# Fitting a minibinder to the helical face of HypA

How do you cover a greasy patch on a protein when charged and polar groups surround it? The site we are looking at offers leucine, phenylalanine, methionine and valine on neighbouring helices, with lysines, aspartates and asparagines close by. A binder has to bury the hydrocarbon while giving the polar groups either a partner or access to water.

Our target is HypA, a bacterial nickel metallochaperone involved in hydrogenase maturation. Every structure and outcome here comes from a computational model, so take them as plausible predictions that no experiment has checked.

The target sequence: MHDLLAAKDILDAALKEAERKNLKKITKLVIELGKIIDHGEGISQENLEFNLKMVAKGTLAENAQIVIKGINQPVVRLVELEGE

The starting minibinder, 93 residues long: QDRADGESALQGGLPPDRYLEYLEILLRVLEVNPPTKAQVERGARQAERSGSTRVAAFLRRYAEAVDKGEPLQPYFDELKQMIAAQAARVAAQ

The predicted pose of the binder on its target:
Amino acid sequence: MHDLLAAKDILDAALKEAERKNLKKITKLVIELGKIIDHGEGISQENLEFNLKMVAKGTLAENAQIVIKGINQPVVRLVELEGE
Amino acid sequence: QDRADGESALQGGLPPDRYLEYLEILLRVLEVNPPTKAQVERGARQAERSGSTRVAAFLRRYAEAVDKGEPLQPYFDELKQMIAAQAARVAAQ
Repeated sequence: MHDLLAAKDILDAALKEAERKNLKKITKLVIELGKIIDHGEGISQENLEFNLKMVAKGTLAENAQIVIKGINQPVVRLVELEGE
Repeated sequence: QDRADGESALQGGLPPDRYLEYLEILLRVLEVNPPTKAQVERGARQAERSGSTRVAAFLRRYAEAVDKGEPLQPYFDELKQMIAAQAARVAAQ
């Protein structure tokens, strides 16, 4: 899996939701990551956070707090956002 | 055909349009908020693990340029050329 593409997909979902809510800024992203199921494969929490910070620069999500929760499902998904 | 060049292998198994998107995101990341050498090297390792060996090689060269304080515009121009070539491949399919 391309870690950068996964981060961009999450960011795009966040930006679409922010647009729907007419937010001027995203302050927090909460993401579920199924890292526990795929040891040594898939996306690590550290890499996902790194890539999200890189792709978020210059967007409404710039400097958003990133919270990643490990789950027992083979998914990577945005589950919450906060903004203003 | 059976004479497909190494370009497909260098894309890390992505569909041509997703590889184009990957290159476009990469250019934006490098231009908007230039990463440190260490961040670029981390990105190169990620690209290598994903099978994007041409991108990995490019990023290693870019990291050296950052470290030496060389002008980065030629690297942005090179990545733009890669994007244009990939866009042409997508359009031909």

Each mutant is built on, and compared with, the best design so far, which I call the parent sequence. Residues belong to the binder unless I assign them to HypA, the target.

## The contact faces of helices 2 and 3

We begin with R28Y, R42Q and Q46F. R28, on helix 2, hydrogen-bonds to the backbone of HypA's V55 and K57. On helix 3, R42 bonds to the target's E46 backbone and N47, Q46 bonds to its N47 and N51, and both lean on its F50.

The modelled interface deteriorates. Y28 and Q42 only graze the target, while F46 rests against HypA's N47. The lost hydrogen bonds are the likely cost, though we cannot divide it among the edits.

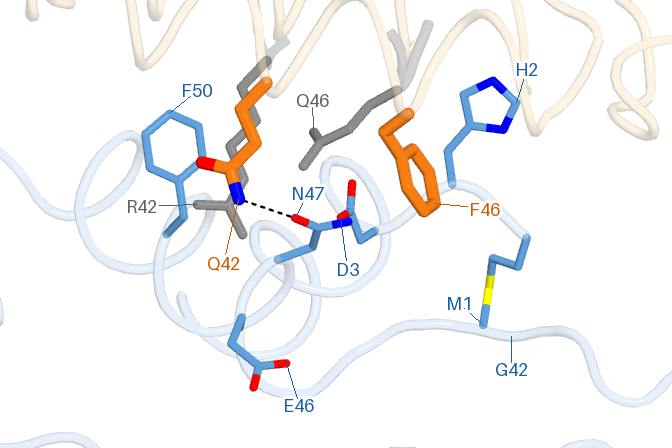
Q46F and R42Q near target E46, N47 and F50, with old side chains in gray, new ones in orange and target residues in blue. Dashes in these pictures mark polar contacts in a single prediction; the description keeps to bonds found in a majority of the models.

Now take R28P, V29G and Q39I. Alongside the backbone bonds of R28, V29 sits against HypA's M54 and V55, and Q39 against its F50 and M54.

Here the deterioration is large, and the model finds no reliable placement for the binder. Proline and glycine side by side probably disrupt helix 2, but Q39I may contribute too.

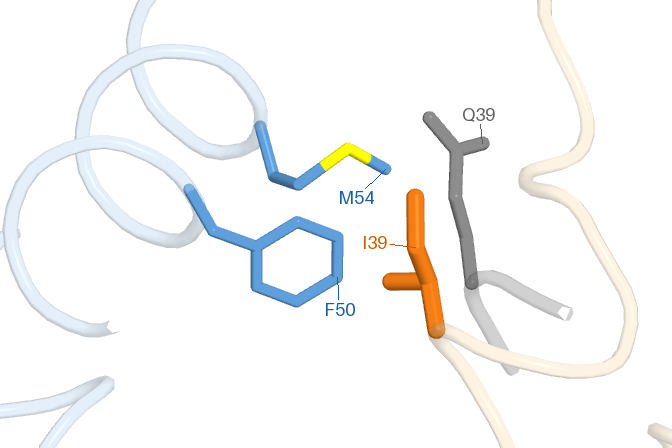
Q39I beside target F50 and M54, with the mutant laid onto the parent's pose.

N33Q lengthens by one methylene a helix 2 side chain that lies against HypA's K57. The modelled interface is essentially unchanged. Glutamine makes the same contact, so either amide seems to fit, and we keep the parent sequence.

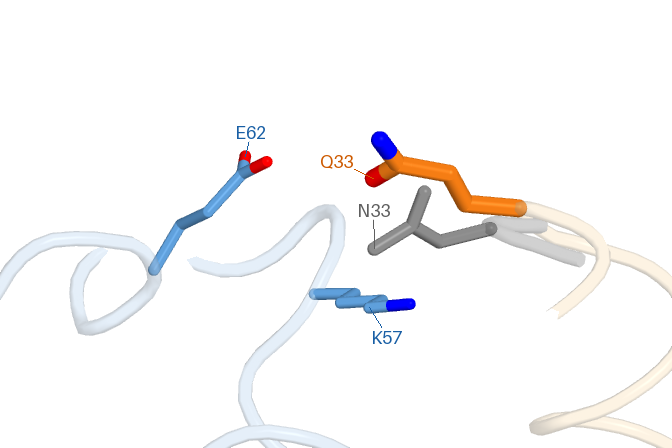
N33Q with target K57 and E62.

## Around HypA's amino-terminal helix

Q11Y puts an aromatic ring on helix 1, where the glutamine just brushes HypA's H2. This makes the modelled interface worse. The binder shifts position, and Y11 finds no lasting partner. So faint an original contact does not explain the result.

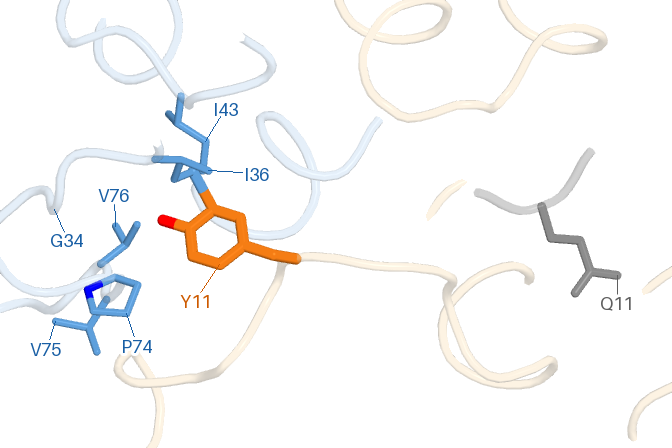
Q11Y with target I36, I43 and V75, the parent binder laid onto the new pose.

What about L26R? This helix 2 leucine makes only glancing contact with HypA's L4. The modelled interface deteriorates sharply, leaving no dependable binding geometry. Perhaps the leucine supports the binder's own fold, or perhaps a charge is costly so near the target's hydrophobic patch.

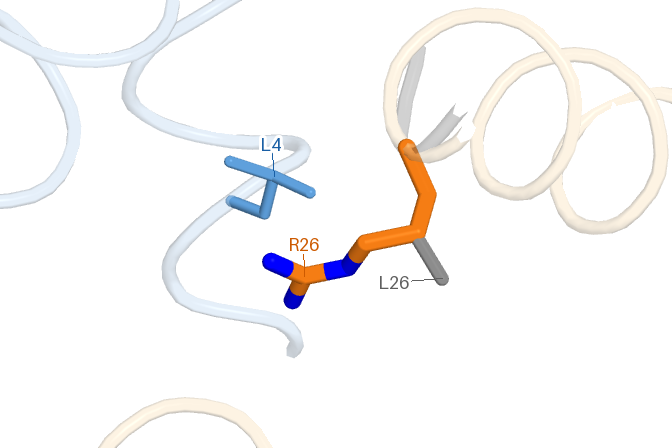
L26R near target L4, with the mutant laid onto the parent's pose.

R18P replaces an arginine that lies on HypA's L5 and forms a salt bridge with its D9. The modelled interface holds about level, and the parent sequence stays.

P18 only skims the target's M1 and L5. Nearby, L14 and Y22 lose contact with target L5, while Y22 picks up target M1. The salt bridge appears dispensable, and proline may be tolerated because it sits near the start of the helix.

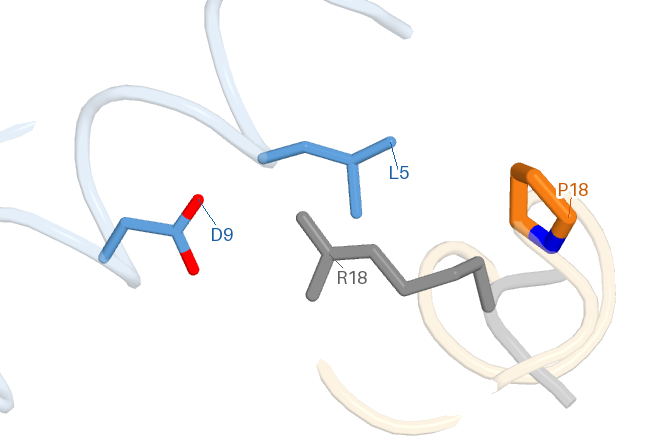
R18P with target L5 and D9.

Next is I25T, on helix 2, where isoleucine touches HypA's L4 and K8. The modelled interface improves greatly, and this mutant becomes the parent sequence.

Threonine keeps both contacts, and E21, one turn away, gains a salt bridge with the target's K8. Threonine is branched like isoleucine, but smaller and partly polar. It plausibly suits a spot between a leucine and a lysine, leaving the lysine room to reach E21.

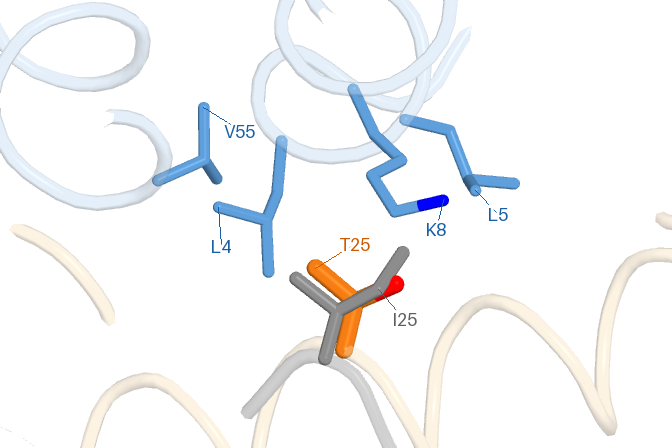
I25T among target L4, L5, K8 and V55.

With T25 in place, we try L14Q, R18H and R49K. The loop residue L14 covers HypA's H2 and L5, and R18 meets its L5 and D9. In this parent sequence, R49 on helix 3 forms salt bridges with the target's D3 and E41.

We get a poorer modelled interface. The binder moves, Q14 has no stable contact, and H18 and K49 scarcely reach the target. Since losing R18 is tolerated in R18P, I suspect the other two edits, but neither is tested alone.

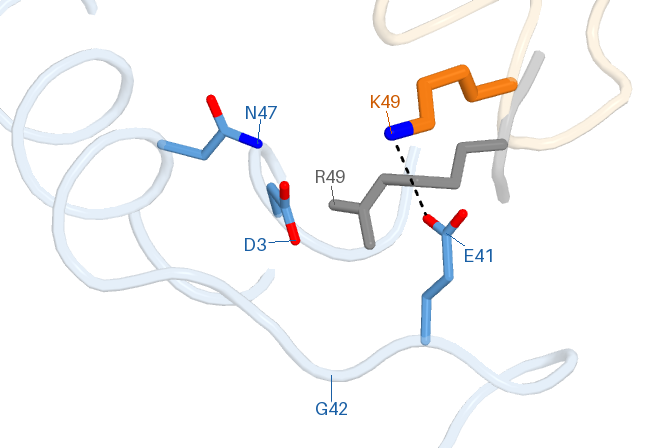
R49K with target D3, E41 and N47.

## Helix 2 and the loop around HypA's K57

N33Y returns us to the asparagine resting on HypA's K57. With this edit, the modelled interface deteriorates. Tyrosine still touches that lysine, so the contacts offer no clear explanation. Given that glutamine is tolerated, the bulk of the ring may be the difficulty.

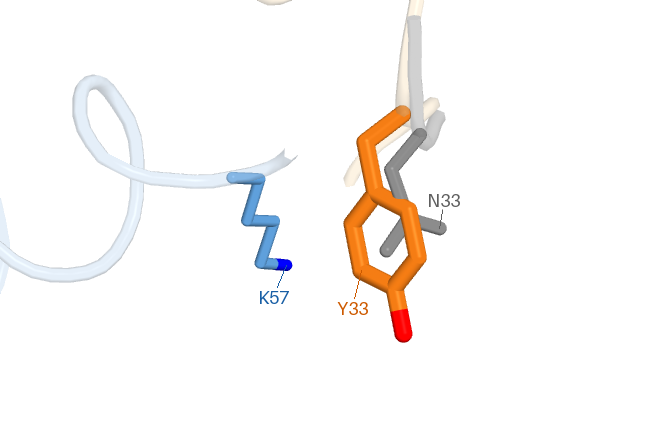
N33Y beside target K57.

R28K exchanges one positive side chain for another, at the position that bonds to the backbone of HypA's V55 and K57. The result is a large deterioration in the modelled interface.

Lysine makes no persistent contact with the target. This single edit suggests that charge alone is not enough: arginine's flat guanidinium group, with its longer reach and several donors, can probably engage two backbone carbonyls in a way that lysine cannot here.

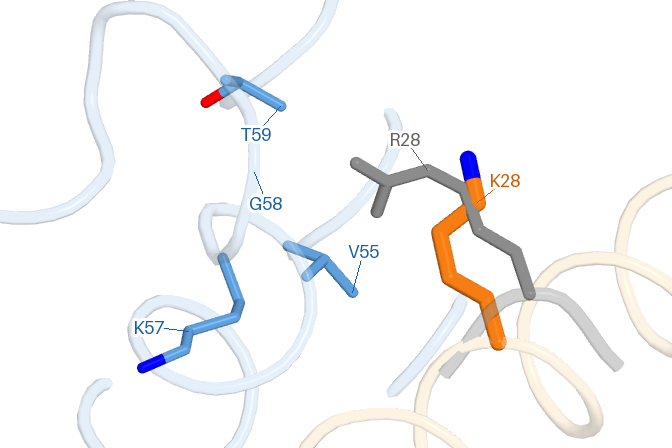
R28K with target V55, K57, G58 and T59.

## The hydrophobic centre and its polar rim

Consider Y22L, V29I and Q46T together. Y22 lies across HypA's H2, L4 and L5, while V29 meets its M54 and V55. Q46 bonds to the target's N47 and N51 and touches its F50.

The modelled interface worsens markedly. L22 trades target H2 for M1, I29 adds target L4, and T46 gives up the glutamine's hydrogen bonds. Losing those bonds and the aromatic ring probably outweighs any extra packing.

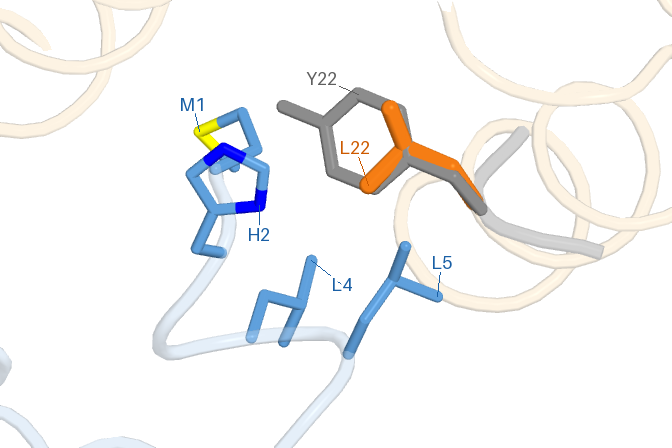
Y22L against target M1, H2, L4 and L5.

Another mutant combines E21R, R28K and R42K. E21 touches HypA's L5 and pairs with its K8, but also sits near its negatively charged D9 and D12. R28 holds the target backbone, and R42 engages target E46, N47 and F50.

Again the modelled interface deteriorates badly. R21 does form salt bridges with both aspartates, but K28 lets go, and K42 keeps only the bond to HypA's N47. R28K alone is enough for a large loss, so we cannot tell whether the charge reversal helps or hurts.

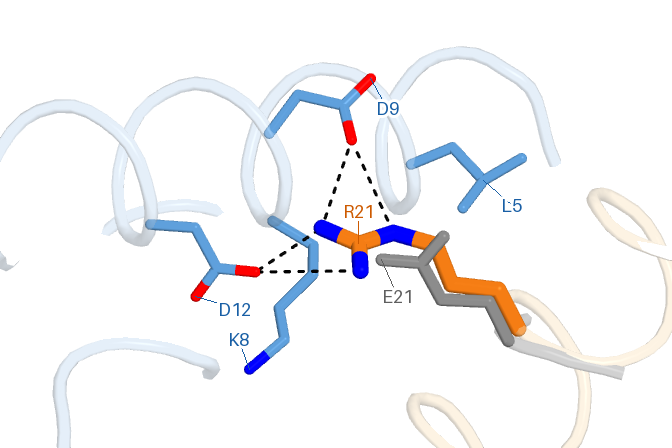
E21R with target L5, K8, D9 and D12.

Now for T25F, S50T and S52T. T25 sits against HypA's L4 and K8. S50 touches the target's H2 and hydrogen-bonds with its D38 and H39, while S52 lightly brushes that same H2.

There is a steep decline in the modelled interface, with no trustworthy docked arrangement. A phenyl ring may overcrowd the space that suits threonine, although the added methyl groups at 50 and 52 could also matter.

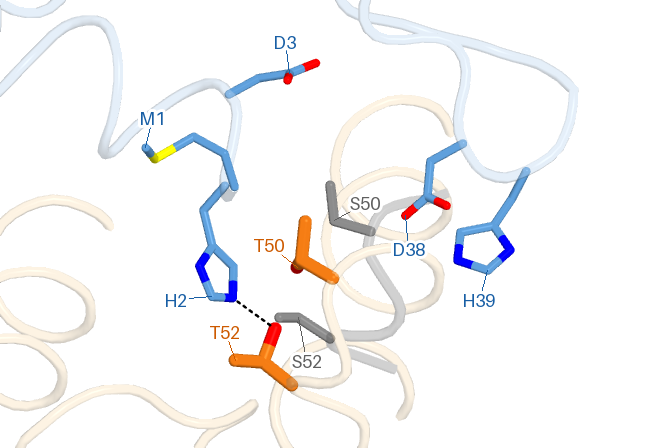
S50T and S52T with target H2, D3, D38 and H39.

Y22V removes the ring that spans HypA's H2, L4 and L5. The modelled interface comes out worse. Valine reaches only the target's M1 and L5, and T25 loses its contact with target K8. Like leucine at this position, valine seems unable to cover the surface that tyrosine does.

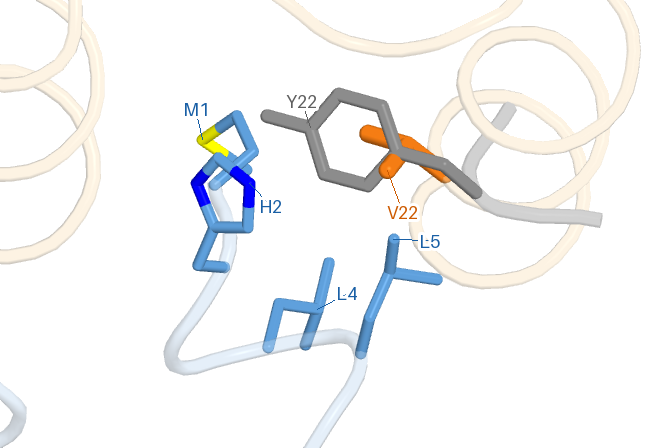
Y22V with target M1, H2, L4 and L5.

We turn to R3P, R28H and S52A. R3, on helix 1, has no regular partner on HypA, R28 makes its two backbone bonds, and S52 grazes target H2.

The modelled interface deteriorates severely. P3 stays out of contact and A52 meets HypA's M1, but H28 hardly reaches its V55 and K57. Q46 also switches its hydrogen bond from target N51 to D3. The missing R28 is the likeliest cause, given what R28K does alone.

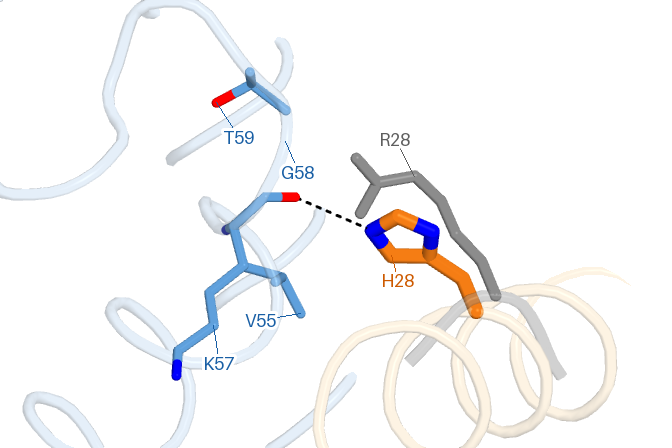
R28H beside target V55, K57, G58 and T59.

E21N, T25S and R28E run along one face of helix 2. The old residues supply the salt bridge to HypA's K8, the packing against its L4 and L5, and the bonds to its backbone.

This mutant gives a far poorer modelled interface, and the binder cannot be placed with any certainty. Glutamate cannot donate hydrogen bonds to carbonyls, and asparagine cannot make a salt bridge, so several supports probably fail together. We learn little about serine itself.

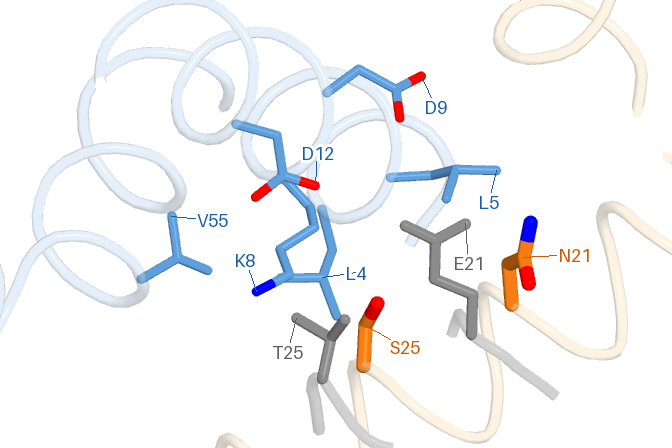
E21N and T25S near target L4, L5, K8, D9 and D12.

## The binder's loops and helix 3

Q1N shortens the binder's first residue, which has no sustained contact with HypA. The modelled interface stays much as it is. Asparagine finds no partner either, as we might expect at a free chain end, and the edit is not kept.

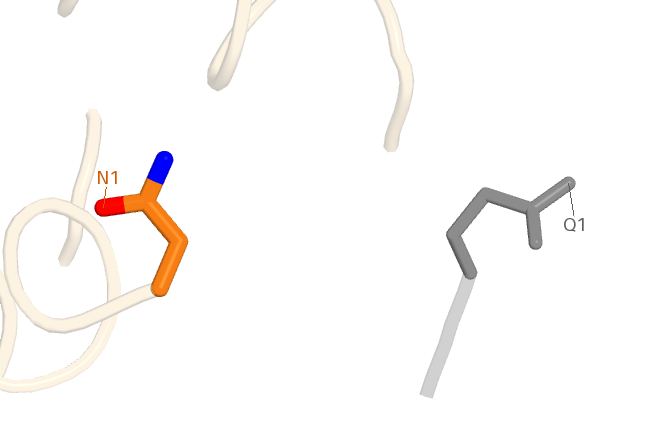
Q1N, with the parent binder laid onto the new pose and no target residue near enough to draw.

Then we have P34D, G43L and S52Q. Neither P34, in the loop after helix 2, nor G43, on helix 3, touches HypA consistently, and S52 only skims its H2.

The modelled interface improves by a wide margin, and all three edits enter the parent sequence. L43 now lies against HypA's F50, while D34 stays out of contact and Q52 remains marginal. The binder also shifts: N33 touches target M54 and bonds to its backbone, and Q46 meets target D3.

Leucine is the tempting explanation, since it adds hydrophobic surface and favors a helix more than glycine does. But the edits arrive together, and either loop change could help the binder settle.

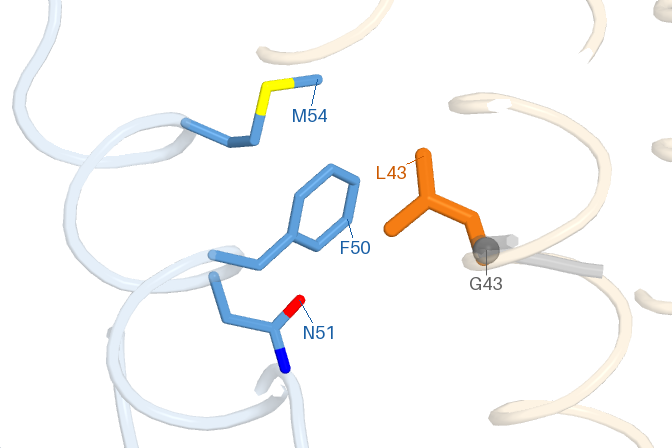
G43L with target F50, N51 and M54.

## What HypA asks of a binder

That mutant is the best design overall. It carries I25T, P34D, G43L and S52Q, and its modelled interface is confidently predicted and much improved over the start.

The final sequence: QDRADGESALQGGLPPDRYLEYLETLLRVLEVNDPTKAQVERLARQAERSGQTRVAAFLRRYAEAVDKGEPLQPYFDELKQMIAAQAARVAAQ

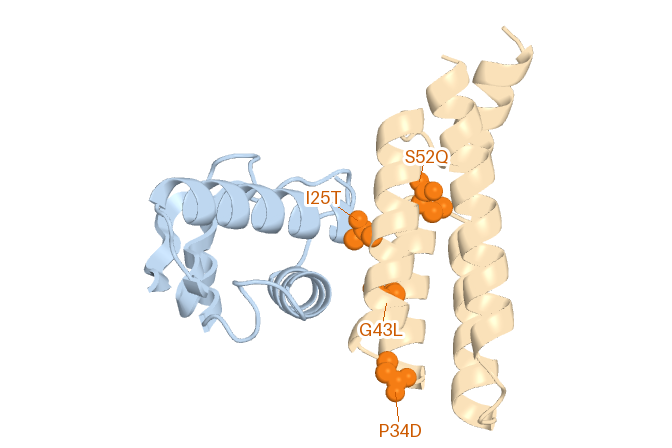
The whole final complex, with HypA in pale blue, the binder in pale orange and side chains that differ from the start as orange spheres.

The predictions favor arginine at 28, bonded to the backbone of HypA's V55 and K57. Along the same helix, they favor tyrosine at 22 over the target's H2, L4 and L5, leucine at 26, and a small, partly polar threonine at 25, with E21 pairing with target K8.

Over HypA's F50, M54 and V55, the favored design places hydrophobic V29 and L43, the latter tested only alongside D34 and Q52. Around them it keeps hydrogen-bonding side chains: an amide at 33, and the long R42 and Q46 reaching the target's E46, N47 and N51. Positions 1 and 18 look more forgiving.

The predictions argue against replacing R28, even with lysine, and against valine at 22, arginine at 26, or tyrosine at 11 or 33. With less certainty, because the edits come in groups, they also disfavor a large ring at 25, helix breakers at 28 and 29, and shorter side chains at 42 and 46.